Scientist: What is the target, and where does the binder sit?

Colleague: It is an archaeal HTH bat-type domain-containing protein. A 67-residue minibinder pairs its first strand with a target strand and rests its helix against a neighbouring target helix. Every structure and outcome here is computed, and none is measured.

Scientist: The target sequence is: MHEVDGTTMRSATLLLRIPGNWIGELSAKCNASVRVLKCVPSNHTTGRSLLRIELPDNMAGHLLADQIKELGPDCHIDLTTIGPGKHVASVTNNACLICNALNEANCFLDSATSQPDGRVNWCVIAPRTNNISALVDRLKELGCEVEITSLRDQEDDGPLTFHQEKVLRTAYDMGYYDIPRTINLGDLSDKLGIARSTLNVILRRAEKRLVGQHIGRP

The starting binder is: SDDFDREKFFLFGIYFLGDGEYEADFHPLDGNQYSVEFEFKSDDVEALAREAVRVAAEKLAEVAAAQ

Co-folded model of the target and the binder:
């Protein structure tokens, strides 16, 4: 049995209440679901974020731009409607102290999702646990309420080799995952020239990873 | 240190269960996965990691003694 590579990153999930945060307030007051799709720095104190905003019908959609203006005074927001109750926002922050806490602690935001109670769930990646510790300390200094809901090894590219990844792709392309299935495990293993048990392990490992990513579990 | 102790076991993660309780999931370098629940009532992230390692090591010692 092989030890997993010890050069891993850490990930944490943090449930935050950020004072005056327009994203949390929008979610709480308008029953909006806000997800950060991308977040990039523009310079040392500014950043750009791409957000998806989803609203229930008829309650907040026609007021969205006005609501956001009232909530985010130092943001430039460019809002685009992409469907009923579905919007994308490009946000430029010139002095985001909360976002700067990530940079100063050497932490990276993997995702952020608003919660119905006005909190925001952050998934953060960092080289070491003490980076996450420094981030938490800084967020609390800025007035945030912080709950640590998990701390884990961040799985890297995983144990799959180039060959194993090709196996997964071939299985998908040949209909192993179709309904009804157009190739079974035995025929797939014969085509690939690998043992059925090996093929089964490769596919189950890949499936576990994808399911875990979707439901937020290791 | 803040690292999970990888010389004796491999700690997958630490998960909040509510009410000041956490679960540490880990496995020996060559063996089955284990879980252990523990109380922790601080927001000190490094101390949380150290306590999880401590209780995981304690669990492994109990398993070794039972064999």
């Amino acid at each position: 049995m092989h030890e997993v590579d010890g050069t891993t990153m850490r990930s944490a999930t943090l449930l935050l209440r950020i004072p005056g945060n327009w994203i949390g307030e929008l979610s709480a007051k308008c029953n909006a679901s806000v997800r950060v799709l991308k977040c990039v720095p523009s310079n040392h104190t500014t950043g750009r974020s791409l957000l998806r905003i989803e609203l229930p019908d008829n309650m907040a959609g026609h007021l969205l731009a006005d609501q956001i203006k009232e909530l985010g005074p130092d943001c430039h927001i460019d809002l685009t409607t992409i469907g009923p109750g579905k919007h994308v926002a490009s946000v430029t922050n010139n002095a985001c102290l909360i976002c700067n806490a990530l940079n100063e602690a050497n932490c990276f935001l993997d995702s952020a999702t608003s919660q119905p109670d006005g909190r925001v769930n952050w998934c953060v990646i960092a080289p070491r646990t003490n980076n996450i510790s420094a981030l938490v300390d800084r967020l609390k200094e800025l007035g945030c309420e912080v709950e640590i809901t998990s701390l884990r090894d961040q799985e890297d590219d995983g144990p799959l080799t180039f060959h194993q990844e090709k196996v997964l792709r071939t299985a998908y392309d040949m209909g192993y995952y179709d309904i009804p299935r157009t190739i079974n495990l035995g025929d797939l293993s014969d085509k690939l020239g690998i043992a059925r048990s090996t093929l089964n392990v490769i596919l189950r490992r890949a499936e576990k990873r994808l399911v875990g990513q979707h439901i937020g579990r290791p | 240190s803040d690292d999970f102790d990888r010389e004796k076991f491999f700690l997958f993660g630490i998960y909040f269960l509510g009410d000041g309780e956490y679960e540490a999931d880990f496995h020996p370098l060559d063996g089955n996965q284990y879980s252990v629940e523990f109380e922790f009532k601080s927001d000190d992230v490094e101390a949380l990691a150290r306590e999880a390692v401590r209780v995981a090591a304690e669990k492994l010692a109990e398993v070794a003694a039972a064999q």

What happens with R to S at binder position 6?

Colleague: This loop arginine hydrogen-bonds to target T8 and forms a salt bridge with D153, but lies near the target's positive R10. The substitution is predicted to be neutral, so the start remains the incumbent, our best design so far. Serine finds no stable contact and the binder shifts. Losing attraction and repulsion together may even out.

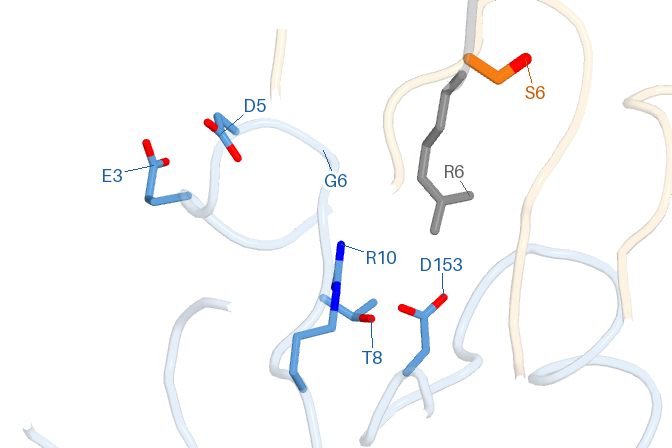
R to S at position 6 near target T8, R10 and D153, with the old side chain gray, the new one orange and target residues blue. Throughout, dashed lines are the polar contacts of just the one model drawn; a bond that most other predictions lack is treated as absent in the text.

Scientist: And V to E at position 45?

Colleague: V45, in the binder's helix, nestles against target I132, S133, V136, I148 and L151. The variant underperforms in silico. It has no reliable placement, probably because this largely hydrophobic patch accommodates a longer, charged side chain poorly.

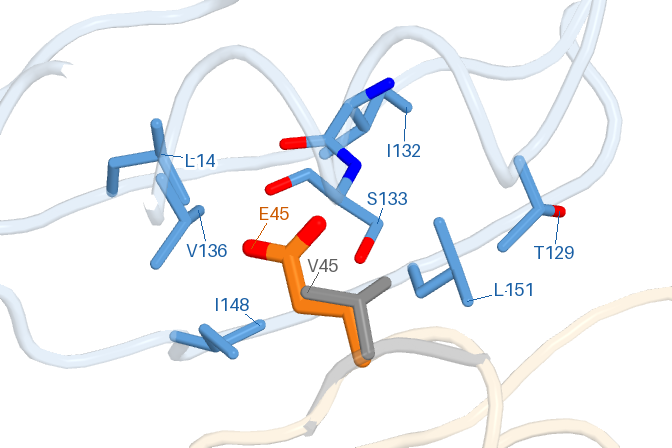
V to E at position 45, overlaid on the earlier pose, with target I132, V136 and I148.

Scientist: What about I to Q at position 14?

Colleague: I14, in the binder's first strand, meets target L151 through both backbone hydrogen bonding and packing. Glutamine brings a predicted loss. The binder's position becomes uncertain, suggesting that a polar amide is a poor partner for that leucine.

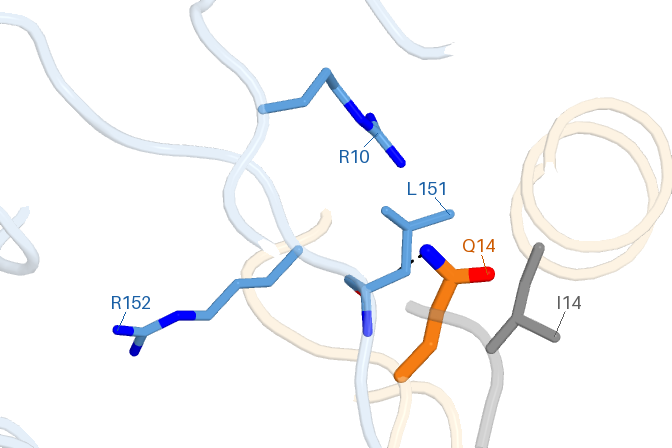
I to Q at position 14, with target R10, L151 and R152.

Scientist: And I to S at position 14?

Colleague: This replaces the same isoleucine beside target L151, and the modelled interaction gets weaker. No dependable arrangement emerges. Serine is small and polar, so lost hydrophobic contact could explain both variants.

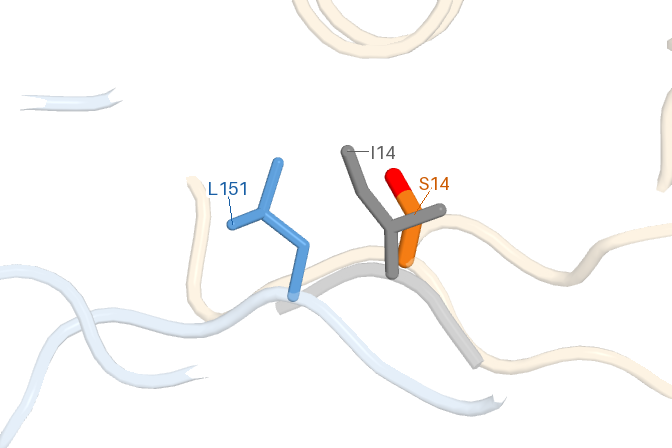
I to S at position 14, overlaid on the earlier pose, with target L151.

Scientist: How does Y to L at position 15 fare?

Colleague: The tyrosine, next along the binder strand, lies against target S150, R152 and P218. Leucine is predicted to be harmful. The variant cannot be placed with confidence; perhaps a purely aliphatic side chain suits the polar serine and arginine poorly.

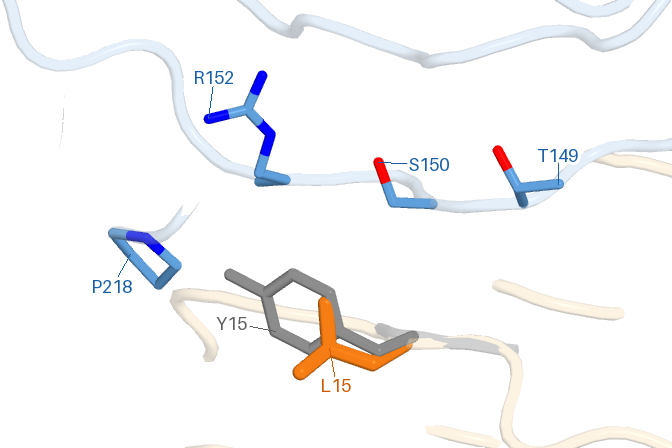
Y to L at position 15, overlaid on the earlier pose, with target S150, R152 and P218.

Scientist: And Y to R at position 15?

Colleague: That removes the same ring from target S150, R152 and P218, and the result is a predicted loss. The docking is again uncertain. Repulsion from target R152 is a plausible cause.

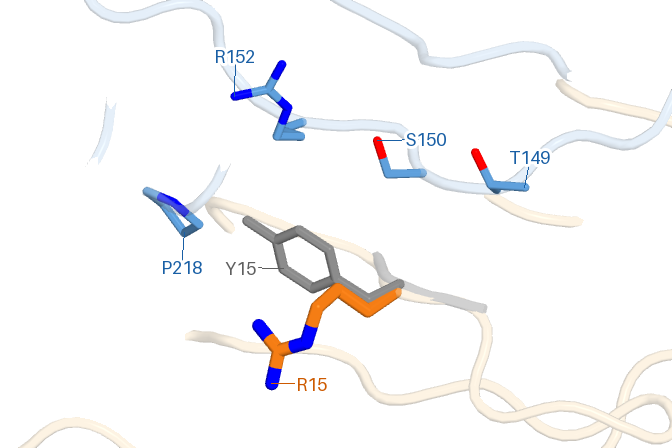
Y to R at position 15, overlaid on the earlier pose, with target S150, R152 and P218.

Scientist: What does L to R at position 11 do?

Colleague: L11, in the binder's first strand, only grazes target D153. The predicted gain is large, and this variant becomes the incumbent. Arginine forms a salt bridge with target E155, the binder shifts, and its F12 gains a backbone hydrogen bond to target D153. A long, positive side chain probably suits this acidic stretch and helps seat the strand.

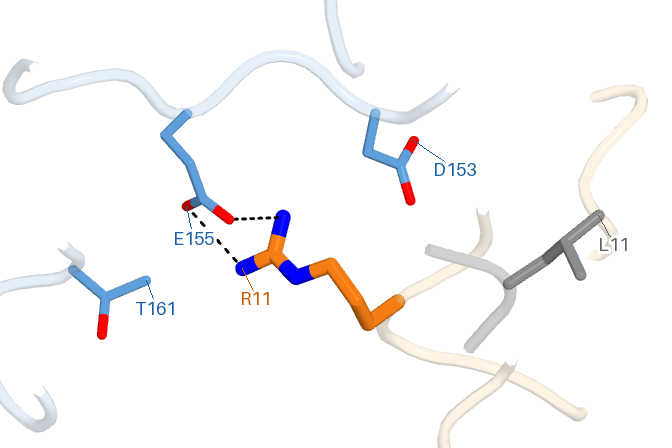
L to R at position 11, the old binder overlaid on the new pose, with target D153 and E155.

Scientist: With R11 carried forward, what about E to Q at position 46?

Colleague: This helix glutamate rests against target N130 and S133. The substitution is predicted to be harmless, though it is not kept. Glutamine still touches N130, so the charge seems to matter little beside these uncharged partners.

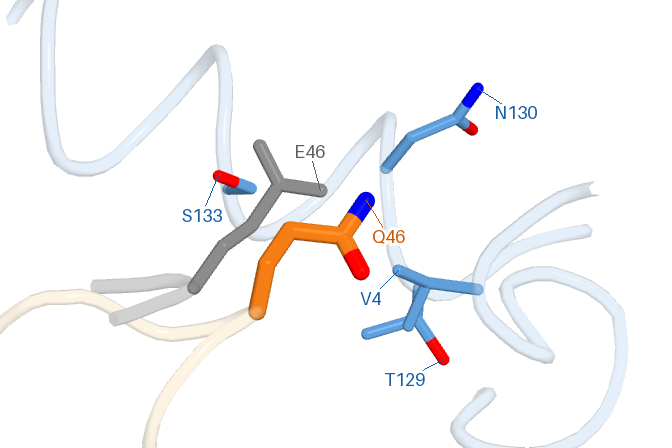
E to Q at position 46, with target N130 and S133.

Scientist: And F to K at position 16?

Colleague: F16, in the binder's first strand, lies against target E147 and T149 and pairs its backbone with T149. The variant outperforms the incumbent in silico and replaces it. Lysine preserves those contacts and adds a salt bridge to E147. Its long hydrocarbon stem probably stands in for the ring while its tip complements the acid.

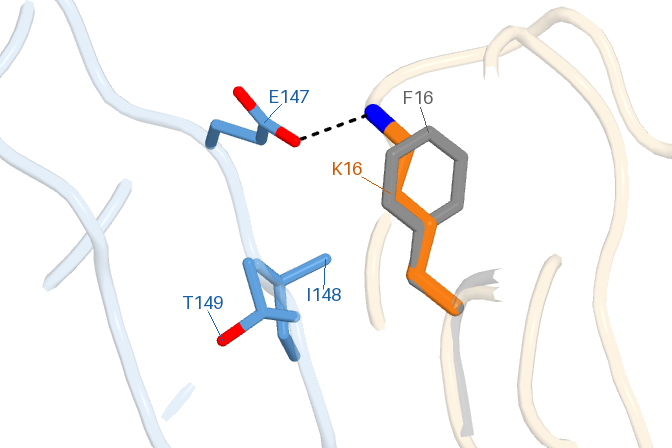
F to K at position 16, the old binder overlaid on the new pose, with target E147 and T149.

Scientist: On the binder carrying R11 and K16, what comes of F to E at position 4?

Colleague: This loop phenylalanine now presses against target R10, L151, R152 and D153. The modelled interaction gets much weaker. Glutamate has no lasting contact and the binder moves, losing the salt bridges from its D3 to target R10 and its R6 to target D153. The ring appears to anchor the surrounding loop.

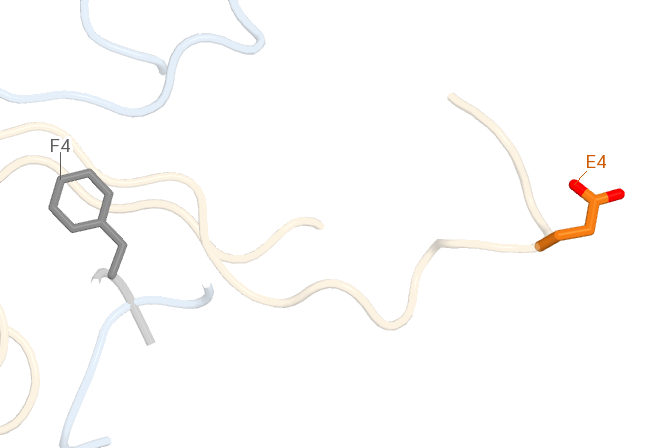
F to E at position 4, the old binder overlaid on the new pose, with no target residue close enough to draw.

Scientist: What about I to E at position 14?

Colleague: The isoleucine still packs and pairs its backbone with target L151. Glutamate is predicted to be strongly deleterious. It keeps those contacts and forms a salt bridge with target R10, but the binder shifts. Although binder V45 gains contact with target L151, binder F4 loses its packing against R10, L151 and R152. As with glutamine and serine, polarity seems unwelcome here, even with a charge partner available.

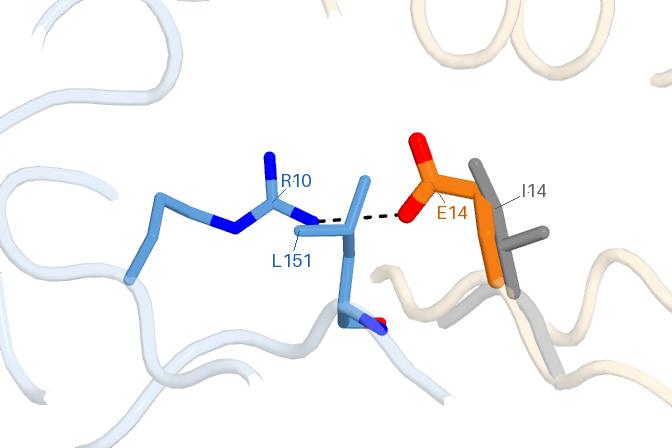
I to E at position 14, with target R10 and L151.

Scientist: And V to I at position 45?

Colleague: In the incumbent, this valine touches target S133, V136 and I148. Isoleucine gives a predicted loss. It touches the same residues, but binder D43 no longer packs against target K140. The patch may have little room for anything larger than valine, which would fit the glutamate result too.

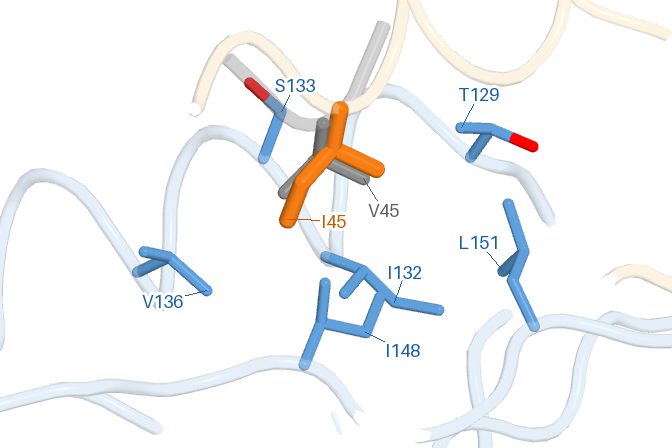
V to I at position 45, with target S133, V136 and I148.

Scientist: How about Y to D at position 15?

Colleague: The tyrosine now leans on target S150 and R152. The modelled interaction is about unchanged, and the incumbent stays. Aspartate hydrogen-bonds to S150 and forms a salt bridge with R152. As the binder shifts, its I14 gains a backbone hydrogen bond to S150 and its D25 a salt bridge to R152. These polar contacts may compensate for the ring in a way leucine and arginine cannot, although those variants come from a different incumbent.

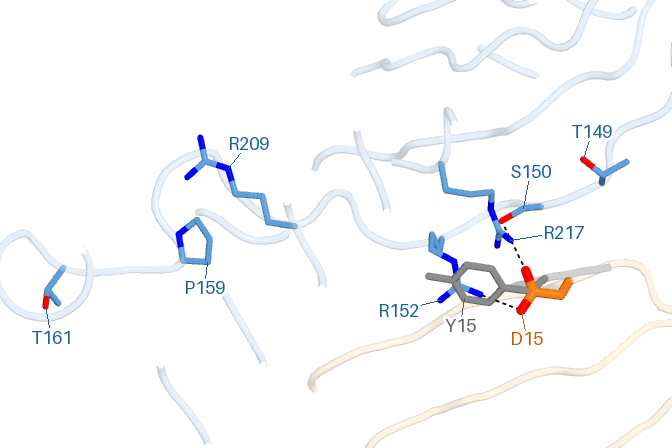
Y to D at position 15, with target S150 and R152.

Scientist: What happens with E to W at position 37?

Colleague: E37, in the binder's third strand, has no persistent contact with the target. The variant underperforms in silico. Tryptophan has none either, so the contacts do not explain the result.

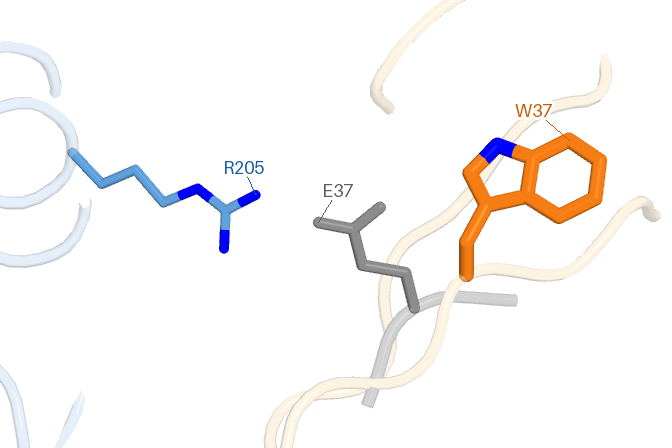
E to W at position 37, with target R205.

Scientist: And F to K at position 10?

Colleague: F10, in the binder's first strand, just brushes target D153. Lysine is predicted to be beneficial, making this the new incumbent. Its contact with D153 is equally marginal and offers no clear explanation. Longer-range attraction to the target's acidic stretch is one possibility.

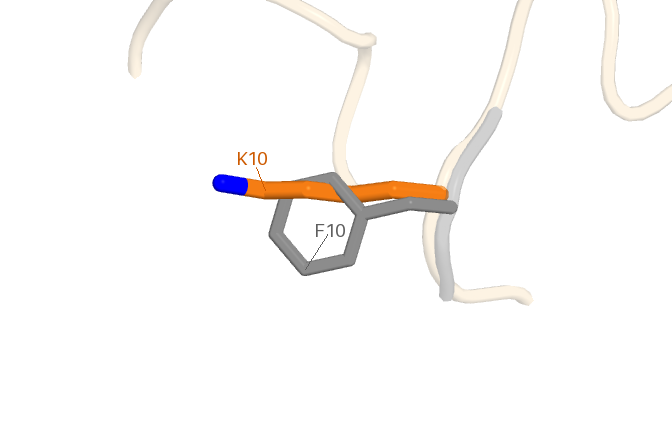
F to K at position 10, the old binder overlaid on the new pose, with no target residue close enough to draw.

Scientist: With K10 also in place, what about F to H at position 4?

Colleague: The phenylalanine still sits against target R10, L151, R152 and D153. Histidine is predicted to be harmful. It makes no stable contact and the binder shifts, with its D2 losing a salt bridge to target R10 and its D3 losing packing against target T129. Together with glutamate, this suggests the loop needs a hydrophobic anchor that a smaller, polar ring cannot supply.

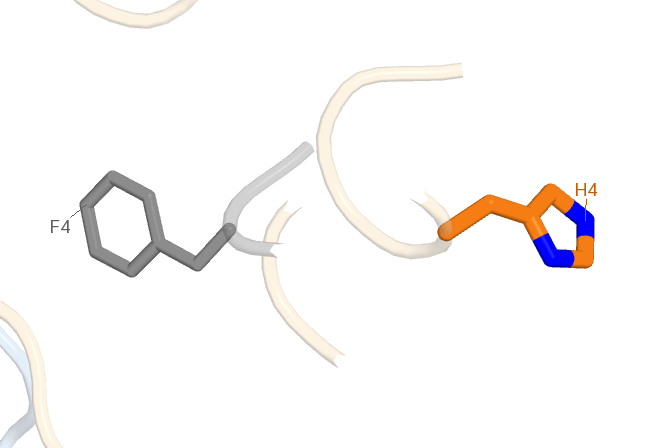
F to H at position 4, the old binder overlaid on the new pose, with no target residue close enough to draw.

Scientist: Which design is best overall?

Colleague: The one combining L to R at position 11, F to K at position 16 and F to K at position 10. It far outperforms the start in silico and has a confidently predicted interface, in which binder R11 now forms its salt bridge with target D156. Its sequence is: SDDFDREKFKRFGIYKLGDGEYEADFHPLDGNQYSVEFEFKSDDVEALAREAVRVAAEKLAEVAAAQ

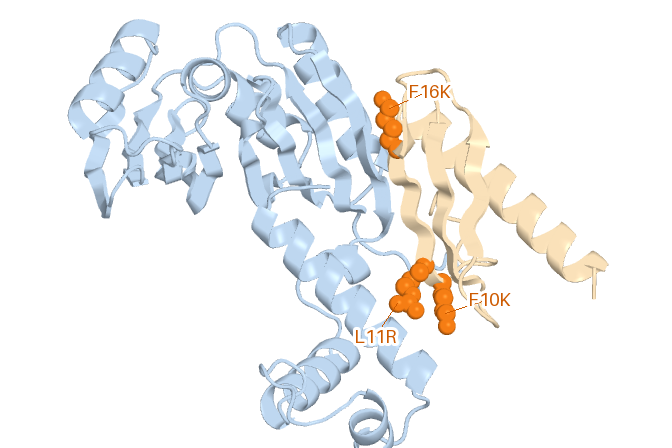
The final complex, with the target pale blue, the binder pale orange and side chains that differ from the start as orange spheres.

Scientist: So what does this target want from a binder?

Colleague: The predictions favor a strand whose backbone at positions 12, 14 and 16 pairs with target D153, L151 and T149. Along it, they favor positive side chains: arginine at 11 near target E155 and D156, lysine at 16 beside target E147 and, for less clear reasons, lysine at 10. They also favor hydrophobic anchors, namely the binder's F4, I14 and compact V45.

Binder position 15 accepts tyrosine or aspartate against target S150 and R152, while serine at 6 and glutamine at 46 are tolerated. The predictions argue against polar replacements at 4 and 14, extra bulk or charge at 45, leucine or arginine at 15, and tryptophan at 37. A new salt bridge appears most helpful when the existing packing survives.